The binder covers a mostly helical surface of MATA-HMG from Rhizophagus, where arginines and lysines stand among threonines and a few aromatic side chains.

Target sequence: MSIVQEVEMLRQEIANGPPLFPPPNDNAEELSKQFKRKNTRSKKLVNCRMLVCYFIRNQTQQTYRKYVINKVAGELWRTTTRNNKLAYKNLCNQINSIINQ

The binder is an antibody Fv, which starts as: VH: QVQLQQSGPRLVRPSQTLSLTCAISGDSITTDGYQWSWIRQSPSRGLEWLGRTDYYGIFLNDYAVSVKSRITVNPDTSRNQFTLQLNSVTPEDTALYYCAREVYDDEGDLLDYWGQGTLVTVSS VL: QSALTQPASVSGSPGQSITISCTGTSSDVGNEDPVSWYQQHPDKAPKVLLYDVSIRPSGVSSRFSGSKSGNTASLTISGLQAEDQADYHCSSYVLYKGYVFGGGTKLTVL

The two are predicted to dock like this:
Amino acid sequence: MSIVQEVEMLRQEIANGPPLFPPPNDNAEELSKQFKRKNTRSKKLVNCRMLVCYFIRNQTQQTYRKYVINKVAGELWRTTTRNNKLAYKNLCNQINSIINQ
Amino acid sequence: QVQLQQSGPRLVRPSQTLSLTCAISGDSITTDGYQWSWIRQSPSRGLEWLGRTDYYGIFLNDYAVSVKSRITVNPDTSRNQFTLQLNSVTPEDTALYYCAREVYDDEGDLLDYWGQGTLVTVSS
Amino acid sequence: QSALTQPASVSGSPGQSITISCTGTSSDVGNEDPVSWYQQHPDKAPKVLLYDVSIRPSGVSSRFSGSKSGNTASLTISGLQAEDQADYHCSSYVLYKGYVFGGGTKLTVL
């Protein structure tokens, strides 16, 4: 399957699936377990695109390649509403506070 | 600190291919969160986004509908540059061409660094 | 054909405030979409002034401010100065289509 076809399949599955905006799950404690890095000195923060990618993977029926998920997540983030962006930013802040304690 | 330096021919004949290069210094073409685009400007159409290349572990491209059938953006990691190819040009492709860096993150979306511009004339 | 409509020109005197509008259609650029603004002096590349409606990058004067109401964004320049004479472009990002730009507004400082 071509990359172009896979992107379109993912776009369609998202359009027909549960909403990704606002965040489908706001439990920062639970989510933080998905993003903890083992034995790292990197202070890499979880950003909103990474959360959107996580929810795409969690809610889609088919398996998509990582770069397809990243591309579509970015497209959705760039065009979602300011209120939805705020909800995601607040959730990311809570997750990062837990991870970097 | 980041600089985009453009190069390429300024005169192109109709039906030929317009080809421009944008060399990046102070950053890498594969840096996460940055996308590399071409934009043109003409008196009749103003600023017009043409397309971009973006690195997700492989390069993926997006093109404006108006030029999608004729455009290719080619990244080159070894030279840290990207090229614009626009096929089958007409005088309506006469414009000032810019390369630019797209940045989007949790805080916003912008074109923060631009090349110096290259005026390309399509004429017989 | 731009999906974003700007006035072709505006003018003001030094020290005044002026506002440049940018209006999208509900089909492509709506009331929820973010807007950015670029300043362009003659023979220069555009330079970002504002993004996400109202955020200034480092180094941009606080004389530049932005707001949005419905599908109309506004750039306000307070304390107008001679060096503000330039073209001003609004932009938005459209899902699956990329950046779209307004037609540009020429600001004349009299």
């Amino acid at each position: 399957m071509s990359i172009v076809q896979e992107v379109e399949m993912l776009r369609q599955e998202i359009a027909n699936g549960p909403p990704l905006f606002p965040p489908p799950n706001d439990n920062a404690e639970e989510l933080s377990k998905q993003f903890k890095r083992k034995n790292t000195r990197s202070k890499k923060l979880v950003n909103c695109r990474m959360l959107v990618c996580y929810f795409i993977r969690n809610q889609t029926q088919q398996t998509y390649r990582k770069y397809v998920i990243n591309k579509v997540a970015g497209e959705l983030w760039r065009t979602t509403t300011r209120n939805n962006k705020l909800a995601y930013k607040n959730l990311c802040n809570q997750i990062n506070s837990i991870i970097n304690q | 600190q980041v600089q985009l330096q453009q190069s390429g021919p300024r005169l192109v004949r109709p039906s030929q291919t317009l080809s421009l290069t944008c060399a990046i210094s102070g950053d890498s073409i594969t840096t996460d969160g940055y996308q590399w685009s071409w934009i043109r400007q003409s008196p009749s159409r103003g600023l017009e986004w043409l397309g971009r290349t973006d690195y997700y572990g492989i390069f993926l491209n997006d093109y404006a509908v108006s030029v999608k059938s004729r455009i290719t953006v080619n990244p080159d990691t070894s030279r840290n540059q990207f090229t614009l190819q626009l096929n089958s040009v007409t005088p309506e492709d006469t414009a000032l061409y810019y390369c630019a860096r797209e940045v989007y993150d949790d805080e916003g979306d912008l074109l923060d660094y631009w090349g110096q511009g290259t005026l390309v004339t399509v004429s017989s | 054909q731009s999906a974003l409509t700007q006035p072709a020109s505006v003018s003001g005197s030094p020290g005044q405030s002026i506002t440049i509008s940018c209006t999208g259609t509900s089909s492509d650029v709506g009331n929820e979409d973010p807007v950015s603004w670029y300043q362009q002096h003659p023979d220069k590349a555009p330079k970002v002034l504002l993004y996400d409606v109202s955020i200034r990058p480092s180094g941009v004067s606080s004389r530049f401010s932005g707001s949005k109401s419905g599908n109309t964004a506004s750039l306000t320049i307070s304390g107008l100065q001679a060096e503000d004479q330039a073209d001003y472009h609004c932009s938005s990002y459209v899902l699956y289509k990329g950046y779209v730009f307004g037609g540009g507004t020429k600001l004349t400082v009299l």

Numbering runs sequentially along each chain and follows no antibody scheme. Every structure and effect on binding here is a prediction, presumably a reasonable guess, and none is measured. Each mutant is made from, and compared with, the best design so far, called the parent sequence.

## Mutant 1

What does heavy-chain Tyr104His, in CDR-H3, do to the design?

Result: It scores below the parent sequence. The tyrosine rests against target Gly74 and Arg78. The mutant cannot be placed reliably on the target, so its contacts offer no explanation.

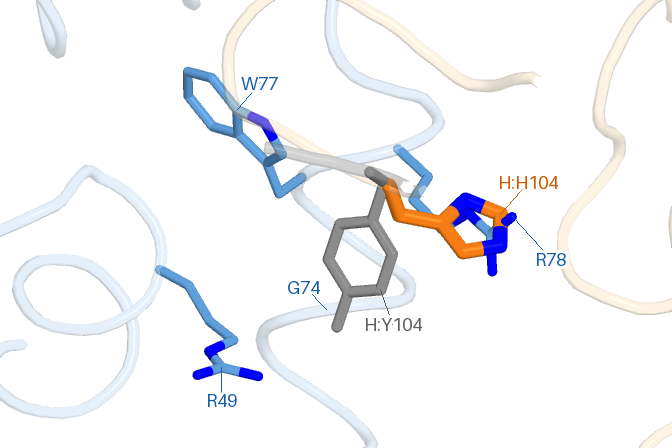
Heavy-chain Tyr104His is overlaid on the parent pose near target Arg49, Gly74, Trp77 and Arg78, with the old side chain gray, the new one orange and target residues blue. Only one of the repeated predictions is pictured each time, with dashes for its possible hydrogen bonds; some don't hold up in repeat predictions, and the text doesn't count them.

## Mutant 2

How does light-chain Tyr93His, in CDR-L3, fare?

Result: The mutant scores level with the parent sequence and is not kept. Tyrosine hydrogen-bonds to target Arg78 and lies against both Arg78 and Thr79, while histidine retains only the packing on Arg78. That hydrogen bond appears dispensable.

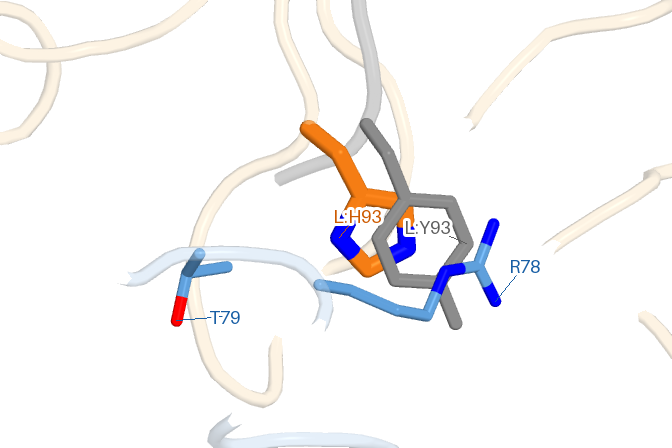
Light-chain Tyr93His is shown with target Arg78 and Thr79.

## Mutant 3

What follows when light-chain Tyr96Phe removes a hydroxyl from CDR-L3?

Result: The two designs score about the same, and tyrosine stays. Either ring packs against target Arg11 and Glu75. Elsewhere, heavy-chain Tyr104 gains contact with target Arg49, while heavy-chain Asp106 and Glu107 lose interactions with target Asn47, Cys48 and Lys89.

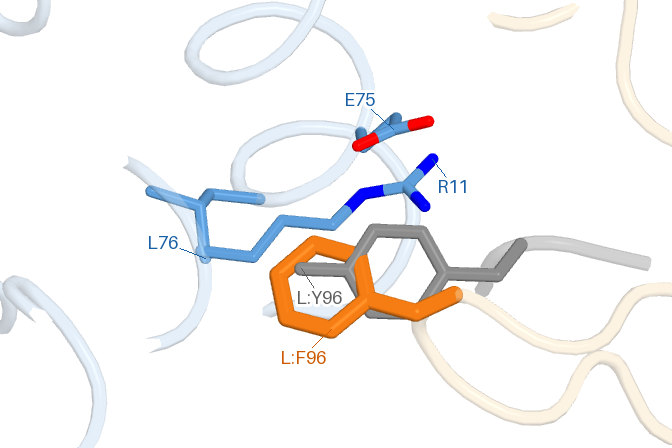
Light-chain Tyr96Phe is shown with target Arg11, Glu75 and Leu76.

## Mutant 4

Where does heavy-chain Arg52Phe, in CDR-H2, leave the design?

Result: It scores below the parent sequence. The arginine sits close to target Arg78, also positive, so removing its charge might look helpful. Phenylalanine hardly reaches that residue, however, and the arginine may have a structural role that the target contacts do not reveal.

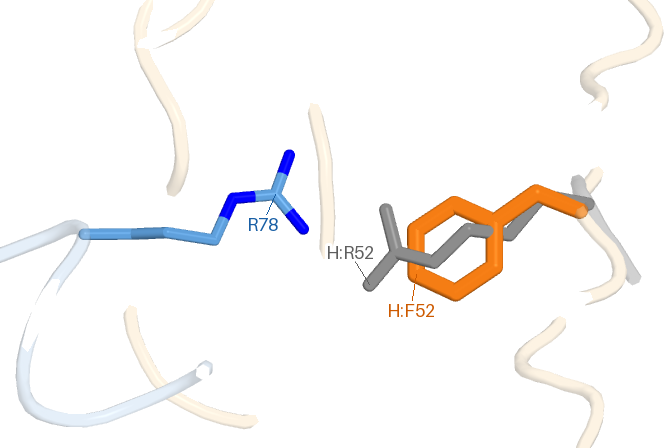
Heavy-chain Arg52Phe appears beside target Arg78.

## Mutant 5

How does heavy-chain Tyr104Phe compare with the parent sequence?

Result: It scores on a par and is not adopted. Phenylalanine preserves the packing on target Gly74 and Arg78 and also reaches Arg49, suggesting that the ring serves well enough without its hydroxyl.

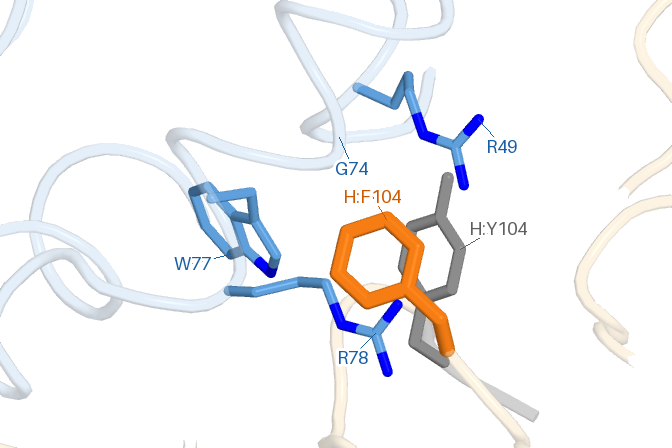
Heavy-chain Tyr104Phe is shown with target Arg49, Gly74, Trp77 and Arg78.

## Mutant 6

What comes of light-chain Tyr93Met, which exchanges a ring for a flexible side chain?

Result: This mutant scores above the parent sequence and takes its place. Methionine gives up the hydrogen bond to target Arg78 but still packs against Arg78 and Thr79. Heavy-chain Tyr104 also gains contact with target Arg49 and Trp77, so a pliable, nonpolar side chain may let CDR-H3 settle more closely.

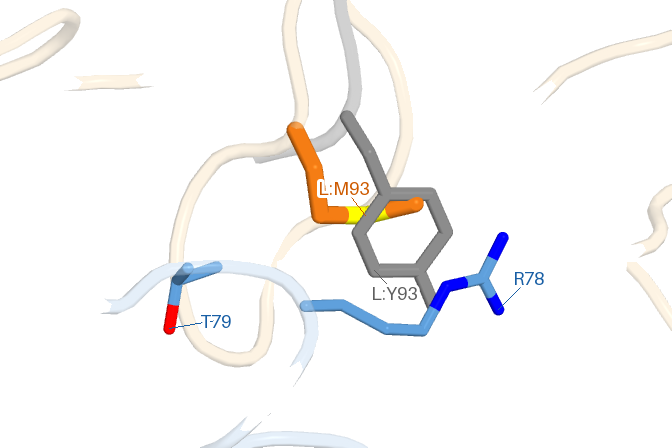
Light-chain Tyr93Met appears with target Arg78 and Thr79.

## Mutant 7

With light-chain Met93 in place, what does light-chain Tyr96Phe do?

Result: This time it scores below the parent sequence. The ring still meets target Arg11 and Glu75, while heavy-chain Asp106 leaves target Asn47 and heavy-chain Glu107 loses its salt bridge to target Lys89. Both losses also occur in mutant 3, so they do not readily explain the different outcome.

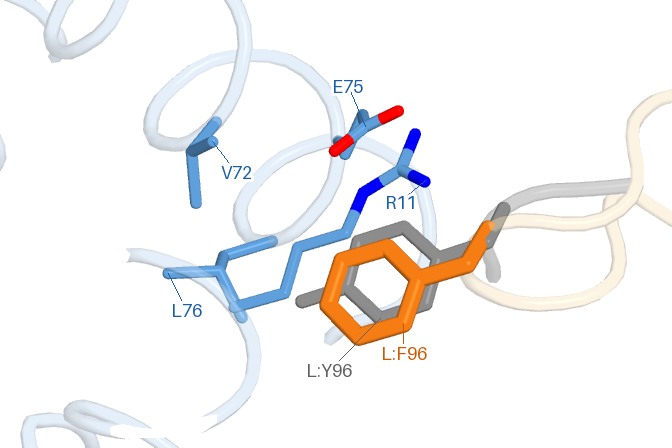
Light-chain Tyr96Phe is shown with target Arg11, Val72, Glu75 and Leu76.

## Mutant 8

How does the design respond to an amide, in heavy-chain Tyr104Gln?

Result: It scores below the parent sequence. Tyrosine now hydrogen-bonds to target Arg49 and lies across Arg49, Gly74, Trp77 and Arg78, whereas glutamine packs only against Arg78. The salt bridge from heavy-chain Asp32 to target Arg49 also disappears. A smaller, polar side chain probably covers this patch too poorly.

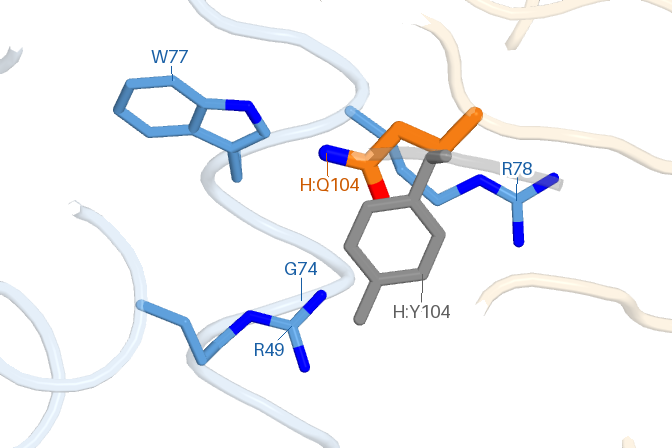
Heavy-chain Tyr104Gln appears with target Arg49, Gly74, Trp77 and Arg78.

## Mutant 9

What happens to heavy-chain Tyr104His in the light-chain Met93 background?

Result: Again the mutant scores below the parent sequence. Histidine keeps the hydrogen bond to target Arg49 but packs only against Arg78, and heavy-chain Asp32 and Asp106 lose contacts too. The hydrogen bond seems no substitute for broad packing.

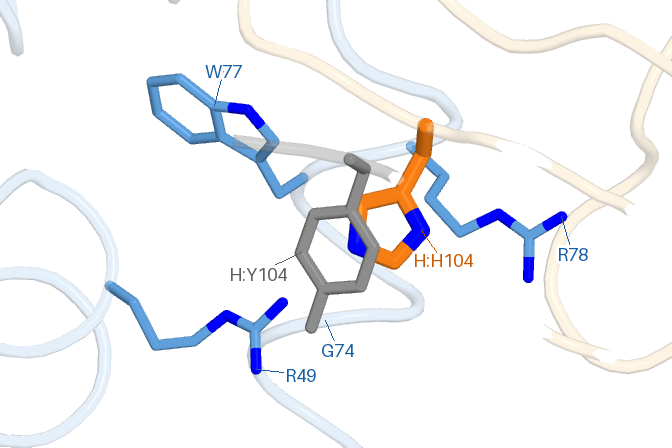
Heavy-chain Tyr104His is shown with target Arg49, Gly74, Trp77 and Arg78.

## Mutant 10

What is the effect of heavy-chain Tyr34Lys, in CDR-H1?

Result: It scores above the parent sequence and is carried forward. Neither residue touches the target consistently. Elsewhere, light-chain Glu32 gains a hydrogen bond to target Thr81, and light-chain Asp52 a salt bridge to target Arg82. The benefit is presumably indirect, by a route the contacts do not show.

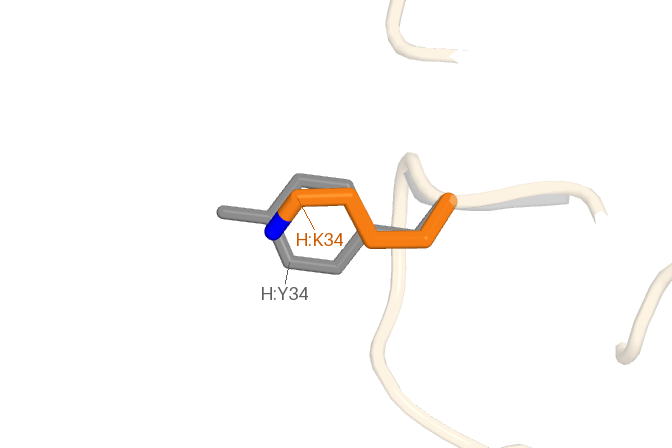
Heavy-chain Tyr34Lys is shown with no target residue near enough to draw.

## Mutant 11

How does heavy-chain Ile58Val, in CDR-H2, turn out?

Result: Scoring above the parent sequence, it becomes the new parent. Isoleucine touches target Ile3 and Tyr67, while valine, one carbon smaller, touches only Tyr67. The hydrogen bond from light-chain Glu32 to target Thr81 also goes, so the contacts leave this gain unexplained.

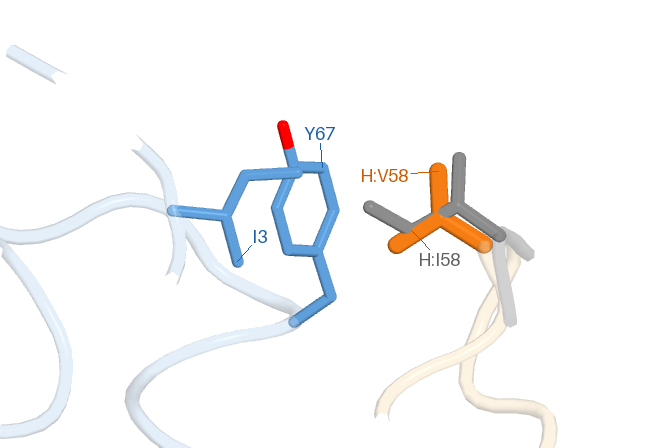
Heavy-chain Ile58Val appears with target Ile3 and Tyr67.

## Mutant 12

What if light-chain Met93Tyr restores the starting residue?

Result: The mutant scores far below the parent sequence. Tyrosine recovers its hydrogen bond to target Arg78, but heavy-chain Tyr104 loses contact with target Trp77, and light-chain Glu32 loses its backbone hydrogen bond with target Arg82. This supports the idea that methionine helps the surrounding loops fit.

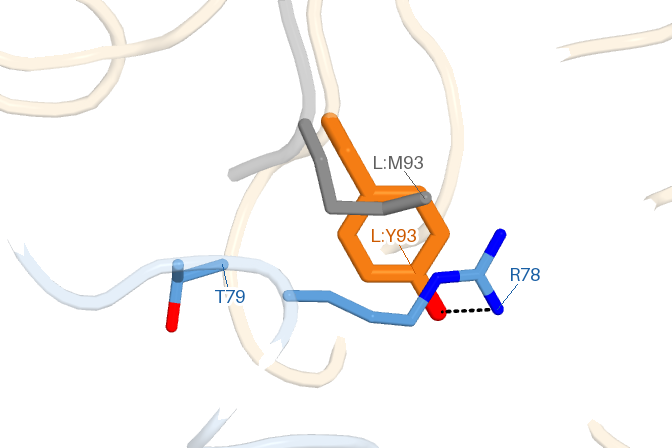
Light-chain Met93Tyr is shown with target Arg78 and Thr79.

## Mutant 13

How does heavy-chain Gly108Ile, in CDR-H3, compare?

Result: It scores below the parent sequence. Neither residue makes a lasting contact with the target, but neighbouring contacts with target Lys89 rearrange and the backbone bond from light-chain Glu32 to target Arg82 is lost. Glycine may permit a loop shape that branched isoleucine resists.

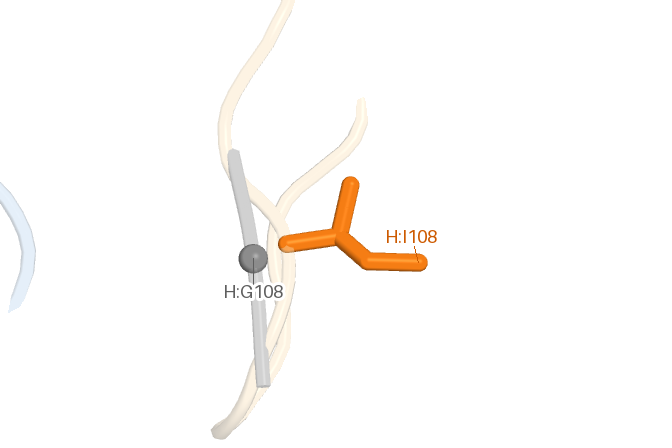
Heavy-chain Gly108Ile appears with no target residue close enough to draw.

## Mutant 14

What does light-chain Ser54Asp, a new charge in CDR-L2, do?

Result: The score is essentially unchanged, and serine stays. Serine has no stable target contact, and aspartate only grazes target Arg82. An opposite charge probably adds little when it forms no salt bridge.

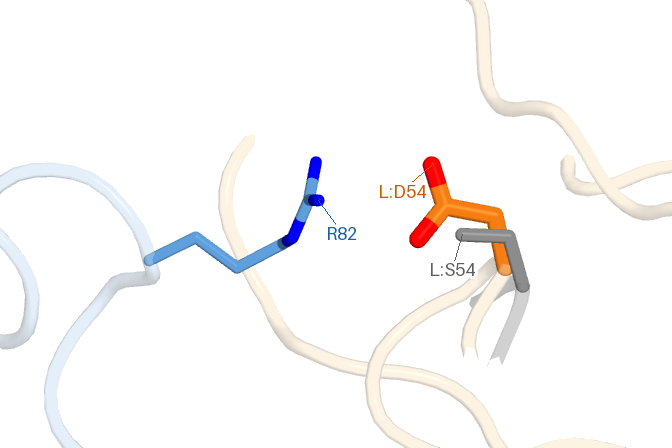
Light-chain Ser54Asp is shown beside target Arg82.

## Mutant 15

Where does light-chain Glu32Gly, in CDR-L1, place the design?

Result: Its score falls below that of the parent sequence. Glutamate packs against target Thr81 and Asn83 and bonds backbone to backbone with Arg82, whereas glycine merely brushes target Thr79, Thr80 and Thr81. Light-chain Asp33 picks up contacts with target Thr81 and Arg82, apparently too little to compensate.

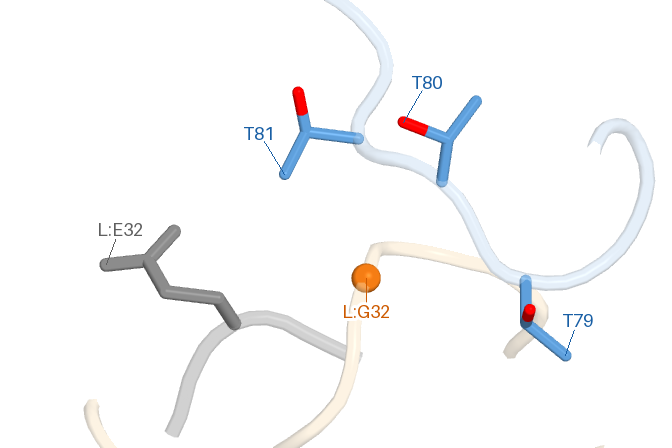
Light-chain Glu32Gly is shown with target Thr79, Thr80 and Thr81, the parent overlaid on the mutant pose.

## Mutant 16

What is the outcome of heavy-chain Asp106Met, in CDR-H3?

Result: This replacement scores far below the parent sequence. Aspartate sits against target Asn47, Cys48 and Lys89 and hydrogen-bonds to the Cys48 backbone. Methionine touches target Cys48 and Trp77 without that bond, and the salt bridge from heavy-chain Asp32 to target Arg49 and the backbone bond from heavy-chain Asp105 to target Trp77 vanish. The short carboxylate likely anchors the loop.

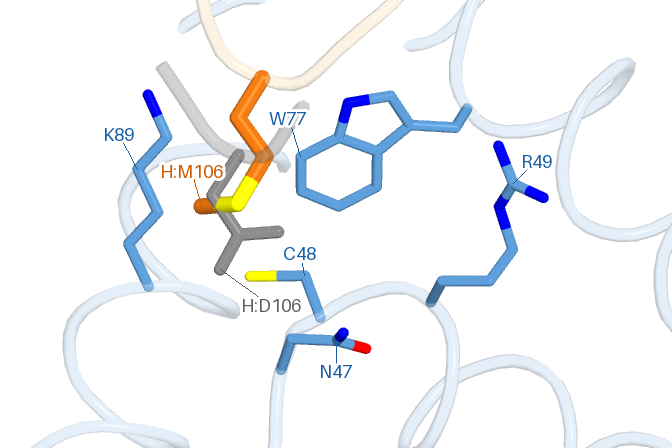
Heavy-chain Asp106Met appears with target Asn47, Cys48, Arg49, Trp77 and Lys89.

## Mutant 17

How does an aliphatic side chain fare, in heavy-chain Tyr104Leu?

Result: It scores about even with the parent sequence, which is retained. Leucine cannot form the hydrogen bond to target Arg49, yet it covers Arg49, Gly74, Trp77 and Arg78. Since phenylalanine is also tolerated and histidine and glutamine are not, hydrophobic bulk seems to matter more than aromaticity or hydrogen bonding.

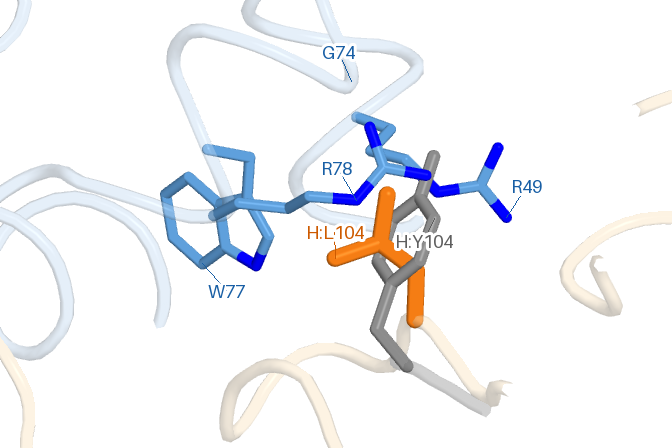
Heavy-chain Tyr104Leu is shown with target Arg49, Gly74, Trp77 and Arg78.

## Mutant 18

What follows when light-chain Tyr99Phe removes a different CDR-L3 hydroxyl?

Result: The design scores far below the parent sequence. Tyrosine hydrogen-bonds to target Arg78, which phenylalanine scarcely reaches. Heavy-chain Asp105 and Asp106 also lose their hydrogen bonds to target Trp77 and Cys48. This hydroxyl may hold the target arginine in a position that suits the wider interface.

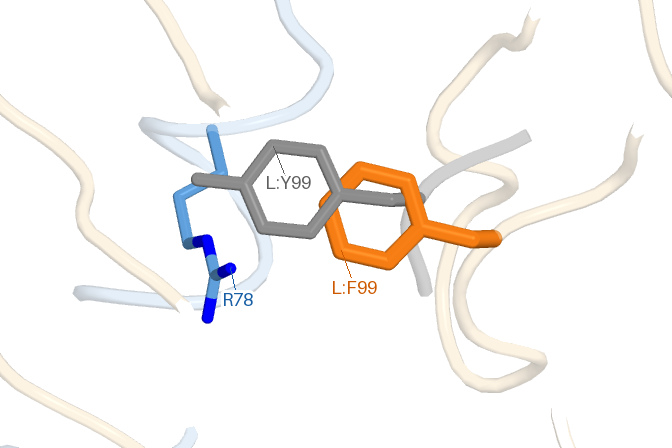
Light-chain Tyr99Phe appears beside target Arg78.

## What the target wants

The best design carries light-chain Tyr93Met with heavy-chain Tyr34Lys and Ile58Val. It scores far above the start, and its interface is predicted with confidence.

Final sequence: VH: QVQLQQSGPRLVRPSQTLSLTCAISGDSITTDGKQWSWIRQSPSRGLEWLGRTDYYGVFLNDYAVSVKSRITVNPDTSRNQFTLQLNSVTPEDTALYYCAREVYDDEGDLLDYWGQGTLVTVSS VL: QSALTQPASVSGSPGQSITISCTGTSSDVGNEDPVSWYQQHPDKAPKVLLYDVSIRPSGVSSRFSGSKSGNTASLTISGLQAEDQADYHCSSMVLYKGYVFGGGTKLTVL

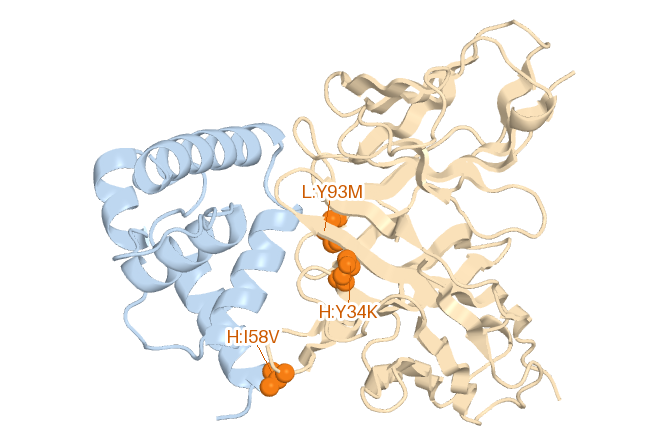
The final complex shows the target in pale blue, the binder in pale orange and the side chains that differ from the start as orange spheres.

The predictions favor a binder that meets this basic surface with well-placed acids and hydrogen-bond acceptors. Target Arg78 is the hub, forming salt bridges with heavy-chain Glu102 and Asp109 and hydrogen bonds with heavy-chain Gln35 and light-chain Tyr99. Around it, heavy-chain Asp32, Asp62 and Glu107 pair with target Arg49, Lys71 and Lys89, respectively, and light-chain Asp52 with target Arg82, although no mutant replaces these acids.

The strongest predicted preferences are for the hydroxyl of light-chain Tyr99, a short acid at heavy-chain position 106 and flexible, nonpolar methionine at light-chain position 93. Heavy-chain position 104 favors a large hydrophobic side chain, whether tyrosine, phenylalanine or leucine. Heavy-chain Lys34 and Val58 are also favored, for reasons the contacts leave open.

The predictions disfavor histidine or glutamine at heavy-chain position 104, isoleucine in place of heavy-chain Gly108 and glycine in place of light-chain Glu32. They also argue against phenylalanine at light-chain position 96, which is neutral at best, and at heavy-chain position 52, even though it removes an apparent charge repulsion.